Mutating a minibinder against 3-ketoacyl-ACP synthase

The target is 3-ketoacyl-ACP synthase from Pseudomonadota.

Target sequence: MDLKLQGKKVVVTGGSKGIGEAIVHTLIQEGAEVFFCARQSENVNQILNTYREISHQIHGTALDVTNKEAFAAWLQEIGHFDVFIPNVSALSGSWDDSLEIDLKSTIHCIEAVIPWLSQSQAPAITYIGSKASSFATPGFESYGAVKAAMTHYMKSLATGLVSKRIRVNVVSPGDTFVENGFWDNIRQHHPEVYDATIAANPMGRLCTPQEVASAVAFISSPQASFINGTNLIVDGCATNHIHI

Starting binder: MTKEEKKKELQKGYEYAKEFVEEMKEKAKENGDGDGDDDNAAAEARMYSFMKSFLQKAKKELKELEKQ

Predicted starting complex, target first:
Amino acid sequence: MDLKLQGKKVVVTGGSKGIGEAIVHTLIQEGAEVFFCARQSENVNQILNTYREISHQIHGTALDVTNKEAFAAWLQEIGHFDVFIPNVSALSGSWDDSLEIDLKSTIHCIEAVIPWLSQSQAPAITYIGSKASSFATPGFESYGAVKAAMTHYMKSLATGLVSKRIRVNVVSPGDTFVENGFWDNIRQHHPEVYDATIAANPMGRLCTPQEVASAVAFISSPQASFINGTNLIVDGCATNHIHI
Amino acid sequence: MTKEEKKKELQKGYEYAKEFVEEMKEKAKENGDGDGDDDNAAAEARMYSFMKSFLQKAKKELKELEKQ
């Protein structure tokens, strides 16, 4: 299947690690022109060096998305584009961080990109959710609460942006193995818990960042033209939650 | 993985988490609410809450496997 992403411009926030990095990689493999940001310039530069042979296709900026003026200036440099993938998270149990970074700054970024998407032939916003939006997250209550709030907001936004032809969807991963991430740390420090988690997963493993990125690339693409306002679950049937 | 292998791994994880939770409870009794370092205390509290939740989930899963 050709996703029709060749030559499309995609903006990804939080594109230097984990799921964000996998999304950047997958979009580049599909022929998109990718603009990504992350806070630390060394992480940005590491990604840019990986793609030095195709440097015309990838653009990285060290940027804090909570800085509204810097974000707006970055959008001005990019110009009009086709897809926005907000993926910045503090990945924190702190209410202050979750509210300021995961909720407020993400909403402001989404509001800022809408004018730049409106001239696209197939504009889309794809938010990276989590199973945490639907399940209790002891120790990470603020993260789960914000993921739930944002998932609800994405559905409302999908309805509100139909007149601008902007599709808005959520991709919600289950437990995902990211090198040096939460589950990698559990594997290293609490291997009995890790092994039990693997055994409890119906597919006998955790999700990979590449599997999430494949779903994001599809749902963001013109080939998903009638998919709007959905929360696509990528969890290997690890939960019994019925989504109605 | 077979049902017996799955049960064995879940049981090992359950016993580990149970011991972890009991040890954290004993630390809390000896130290009160910790030393007042918000970052370290918060991280320990988050891991304790995660392990408590994991313990309950593992117990439920083991019960479901016994029904099959």

All structures and binding outcomes here are computed predictions, not measurements.

Step 1. Summary for L10V plus R46D: a large predicted setback. In the starting design, our first reference, L10 on binder helix 1 rests on target A196, while R46 on helix 2 lies against target G93, G139 and F140 and hydrogen-bonds to the G139 backbone. The variant has no reliable pose. Both replacements are shorter and may fail to reach their partners.

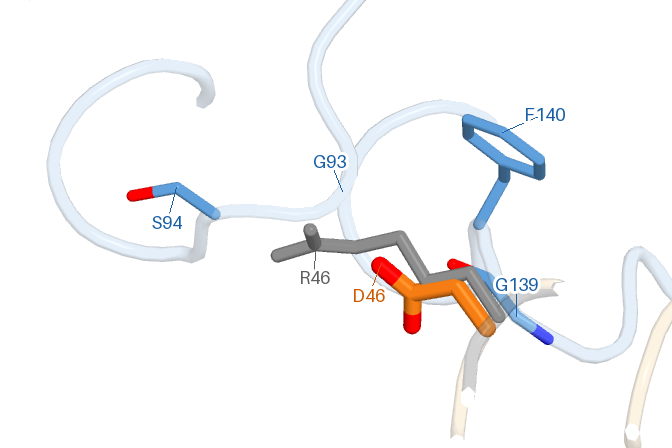
R46D laid onto the earlier design's pose near target G93, G139 and F140, with the old side chain gray, the new one orange and target residues blue. Here and below, any dashes link polar atoms that lie close in one sampled model; some don't hold up in repeat predictions, and the text doesn't count them.

Step 2. With S49G and A58F, both on helix 2, the binder is predicted to bind more tightly. A58 has no steady contact, whereas F58 reaches V193 and A196 on a target helix. G49 only grazes target P138, which serine packed against, and contacts shift at binder L10, R46, F50 and F54. The ring covering nonpolar surface is the likelier gain, though the pair isn't separated. Both carry forward into the new reference.

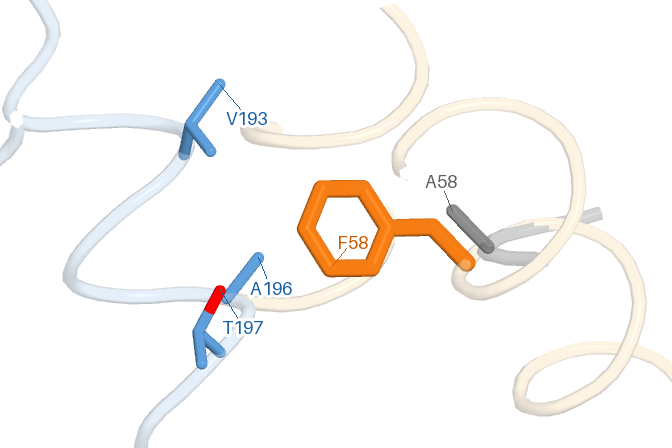
A58F with target V193, A196 and T197.

Step 3. What F54L with K57Y produces in the model is weaker binding. Binder F54 packs against target F182, W183 and V193, but leucine merely brushes V193 and T197. Y57 adds packing and a backbone hydrogen bond at target A200, which lysine hardly reached. That apparently can't repay the lost aromatic packing, so the reference stays.

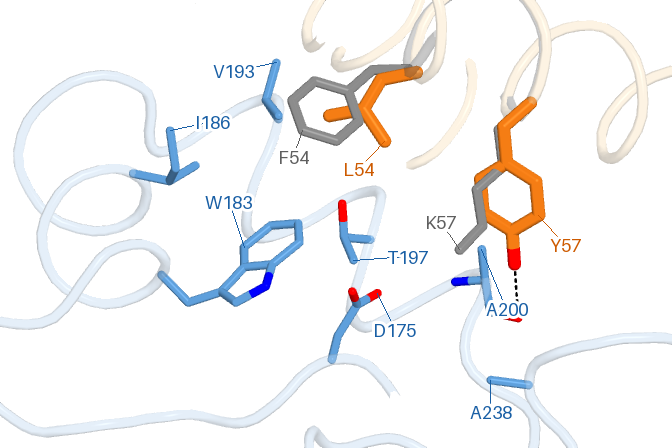
F54L and K57Y with target residues including W183, V193, T197 and A200.

Step 4. Comparing G13D plus F58E with the reference, the computed outcome is strongly negative for binding. No trustworthy pose emerges. Binder G13 sits just off target E192, V193 and A196, so aspartate could crowd the site and repel E192. Glutamate at 58 would put charge on the nonpolar patch the ring covered. Either could be responsible.

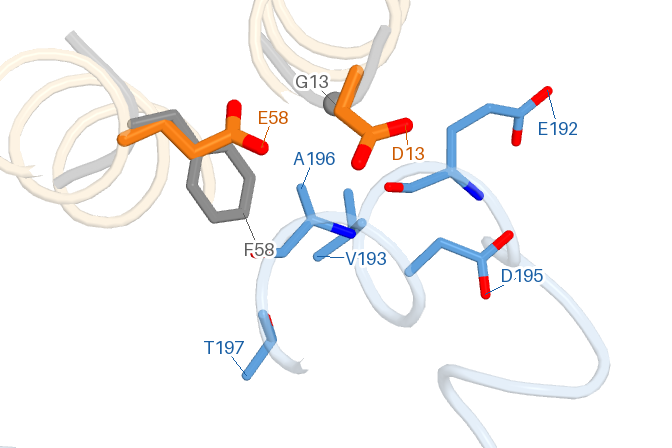
F58E and G13D laid onto the earlier design's pose, with target E192, V193, D195 and A196.

Step 5. By the model's reckoning, the E15D/A41Q variant is about as good a binder as the reference. Neither position, one on each binder helix, makes steady target contact before or after, which probably explains the indifference. Neither mutation is kept.

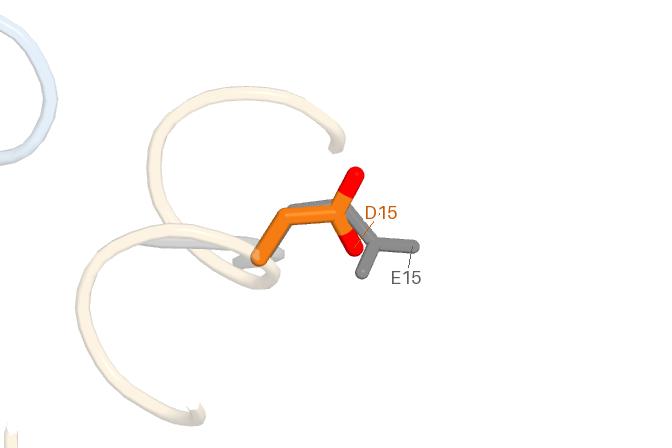
E15D, with no target residue close enough to draw.

Step 6. If K6S and K12H go into helix 1, the target is expected to find the binder a far looser partner. In the reference, K6 leans on target A199 and K12 skims target E192. The variant can't be placed with confidence. Losing lysines near an acidic stretch of the target may matter, but such light contacts don't readily explain so large a drop.

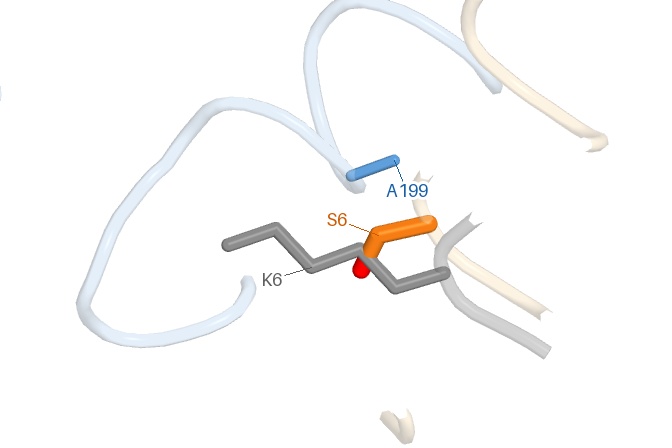
K6S with target A199.

Step 7. Summary for K29A plus R46N: a roughly neutral change in predicted binding. Binder position 29 stays clear of the target. R46 by now only grazes target G93 and G139, and asparagine similarly grazes G93 and F140, so arginine looks dispensable in this background. Binder K57 gains a salt bridge to target D175, while binder S53 leaves P138. The reference stands.

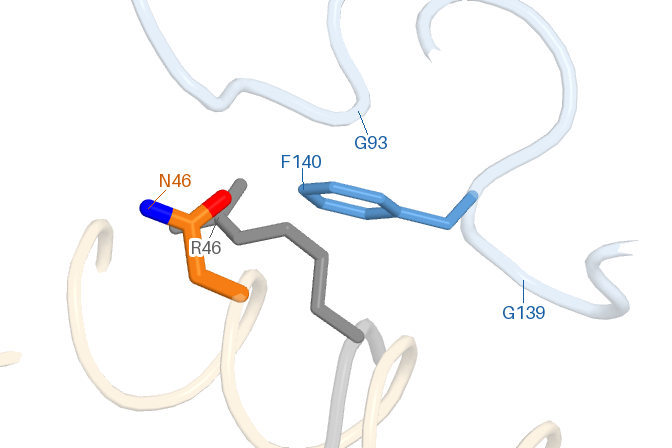
R46N with target G93, G139 and F140.

Step 8. With E9Q and M47F, the modelled binder holds the target less tightly. Glutamine at 9 removes a like charge beside target D195, but loosens the packing on A199. F47 keeps methionine's contact with target I186 and adds H190. Both look reasonable on paper, and the contacts don't settle why the pair loses. Neither is kept.

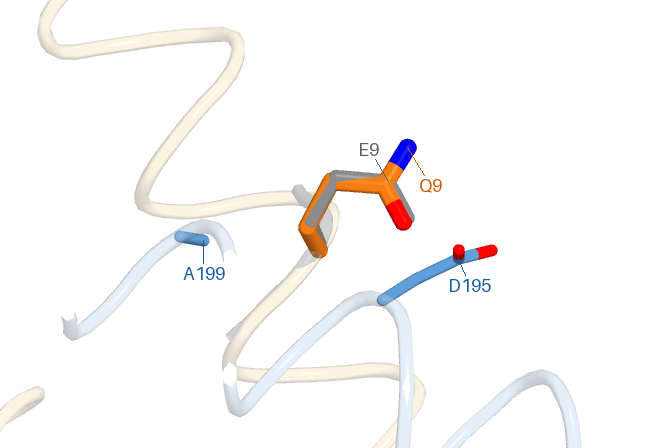
E9Q with target D195 and A199.

Step 9. What K6V with F58Y produces is much weaker predicted binding. The short valine hardly reaches target A199, and Y58 sits on target A200 instead of V193 and A196. The pose shifts, with binder F50 losing target F140 and binder F54 losing F182 and W183. Perhaps the added hydroxyl suits the nonpolar patch poorly, but losing K6 could also be the cause.

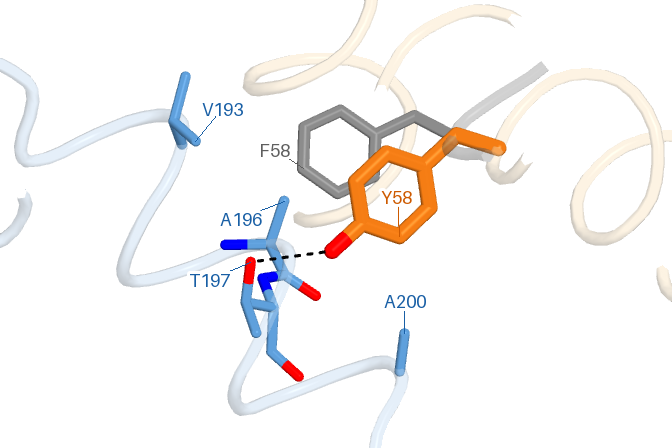
F58Y with target V193, A196, T197 and A200.

Step 10. For S53V plus E61A against the reference, the computed outcome is about flat. Valine packs on target P138 as serine does, while A61 gives up most of glutamate's contact with target A200. Binder L10 takes over from K6 on target A199. These helix 2 positions seem to tolerate small nonpolar side chains, but the reference is unchanged.

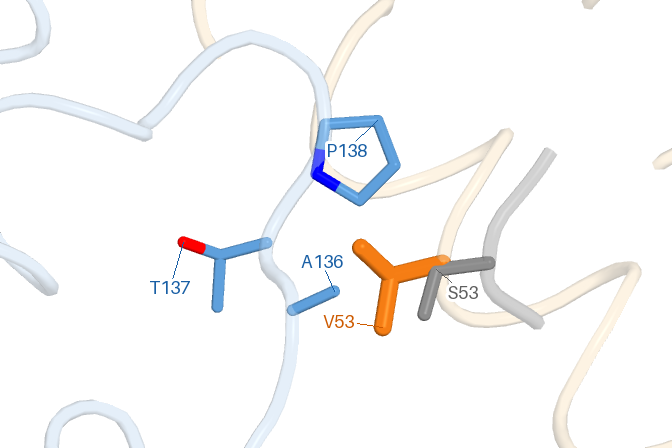
S53V with target A136, T137 and P138.

Step 11. The model rates the K12Q/S53D variant a far weaker binder than the reference. Locally little changes: Q12 still skims target E192, and D53 still meets target P138. Elsewhere, binder F50 loses target F140 and binder F54 loses F182 and W183. New contacts from binder Y16, R46 and M47 don't appear to compensate. As in step 9, a large drop accompanies disrupted aromatic packing.

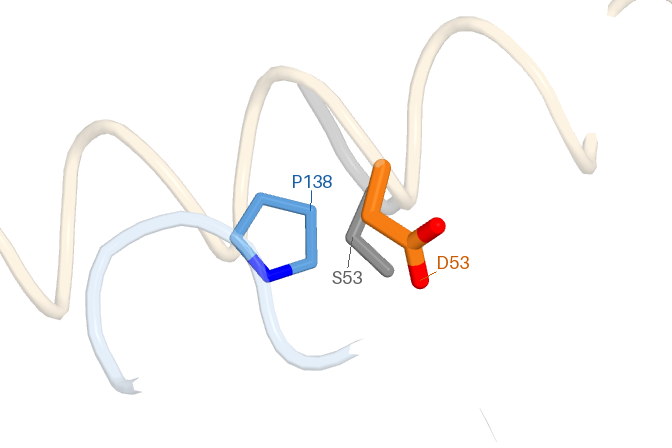
S53D with target P138.

Step 12. Put L10M and F58D into the binder, and the target is predicted to find it a much looser partner. L10 packs on target A196 and A200, next to F58 on V193 and A196, and the variant has no dependable pose. Methionine is a fairly mild swap, so I suspect the aspartate, which echoes the acid at 58 in step 4.

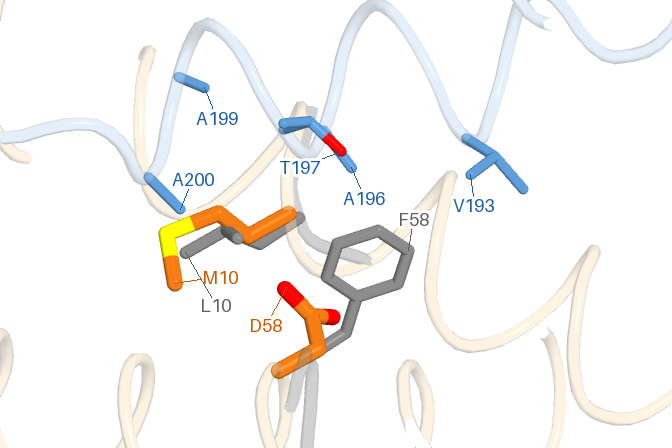
L10M and F58D with target V193, A196, A199 and A200.

Step 13. Summary for K12E plus S53R: a large setback in the prediction. E12 only skims target E192, but brings a like charge near it. R53 leaves target P138 and just brushes A136 and T137. Position 53 may dislike charge, given that valine is tolerated. However, both charged versions come with the loss of K12, so that is an equally fair suspect.

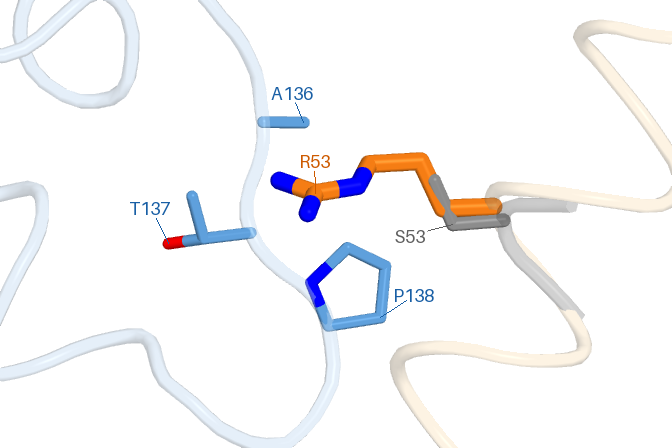
S53R with target A136, T137 and P138.

Step 14. With E9K and K57R, the binder is computed to bind more tightly. K9 keeps the packing on target A199 and removes the like charge beside D195. R57 forms a salt bridge with target D175, despite lying near the positive K131, and binder S53 loses P138. Better charge matching is a plausible reason, though neither mutation earns sole credit: steps 7 and 8 make similar changes in other pairings without a gain. Both join the reference.

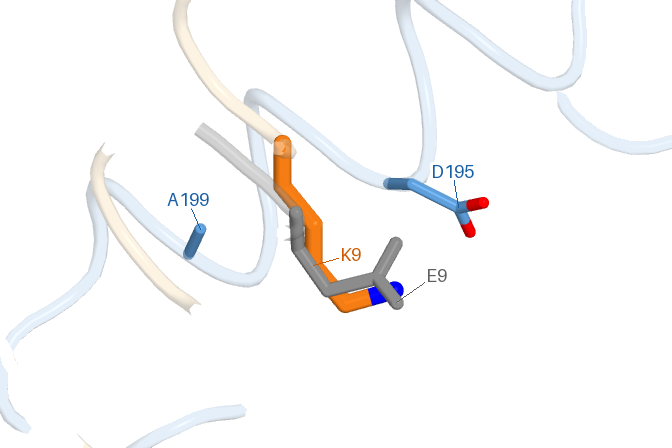
E9K with target D195 and A199.

Step 15. What Y16E with G49N produces is weaker modelled binding. Binder E16 still packs on target H190, E192 and V193, but trades tyrosine's hydrogen bond to H190 for backbone bonds at E192 and V193. N49 adds packing on target G139 and F140 and a bond to the G139 backbone. Meanwhile, binder F54 loses target F182 and W183, and F58 loses V193. The added bonds seemingly don't offset that, and the reference stays.

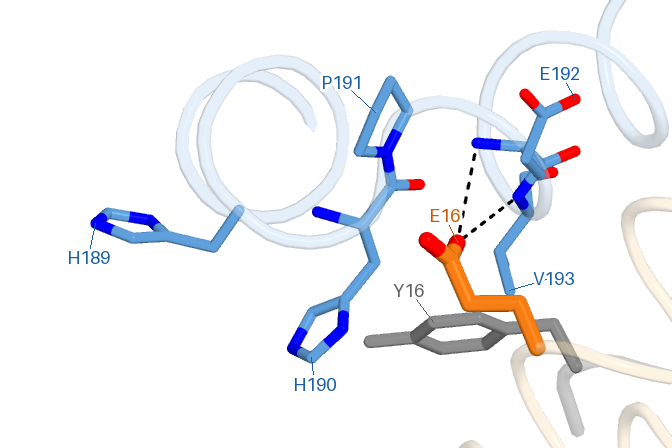
Y16E with target H190, E192 and V193.

The best design overall comes from step 14 and carries E9K, S49G, K57R and A58F. It has a confidently modelled interface and is predicted to bind far better than the start.

Final binder: MTKEEKKKKLQKGYEYAKEFVEEMKEKAKENGDGDGDDDNAAAEARMYGFMKSFLQRFKKELKELEKQ

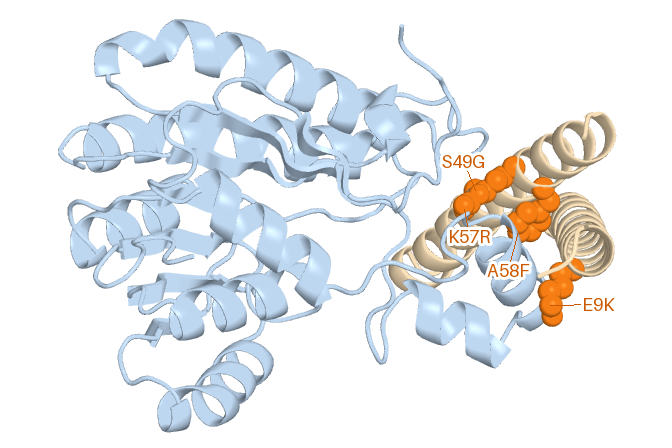
The final complex, with the target pale blue, the binder pale orange and side chains that differ from the start as orange spheres.

For this target, the predictions favor a nonpolar core built on phenylalanines along binder helix 2: F50 against target F140 and F182, F54 against F182, W183 and V193, and F58 against V193 and A196. Around them, binder L10 covers target A196 and A200, M47 meets I186, and Y16, F20 and M51 gather at H190.

At the rim, they favor lysines at binder positions 6, 9 and 12, along the target helix bearing E192, D195 and A199, and arginine at 57 facing target D175. Binder position 53 accepts a small uncharged side chain, while 15, 29, 41, 46 and 61 tolerate some change.

They argue against acids or tyrosine at binder position 58, a smaller side chain at 54, charge at 53, and acids at 12, 13 or 16 near target E192. Since the mutations come in pairs, each warning is an inference. The recurring pattern is that new hydrogen bonds don't rescue predicted binding when F54 loses its aromatic partners.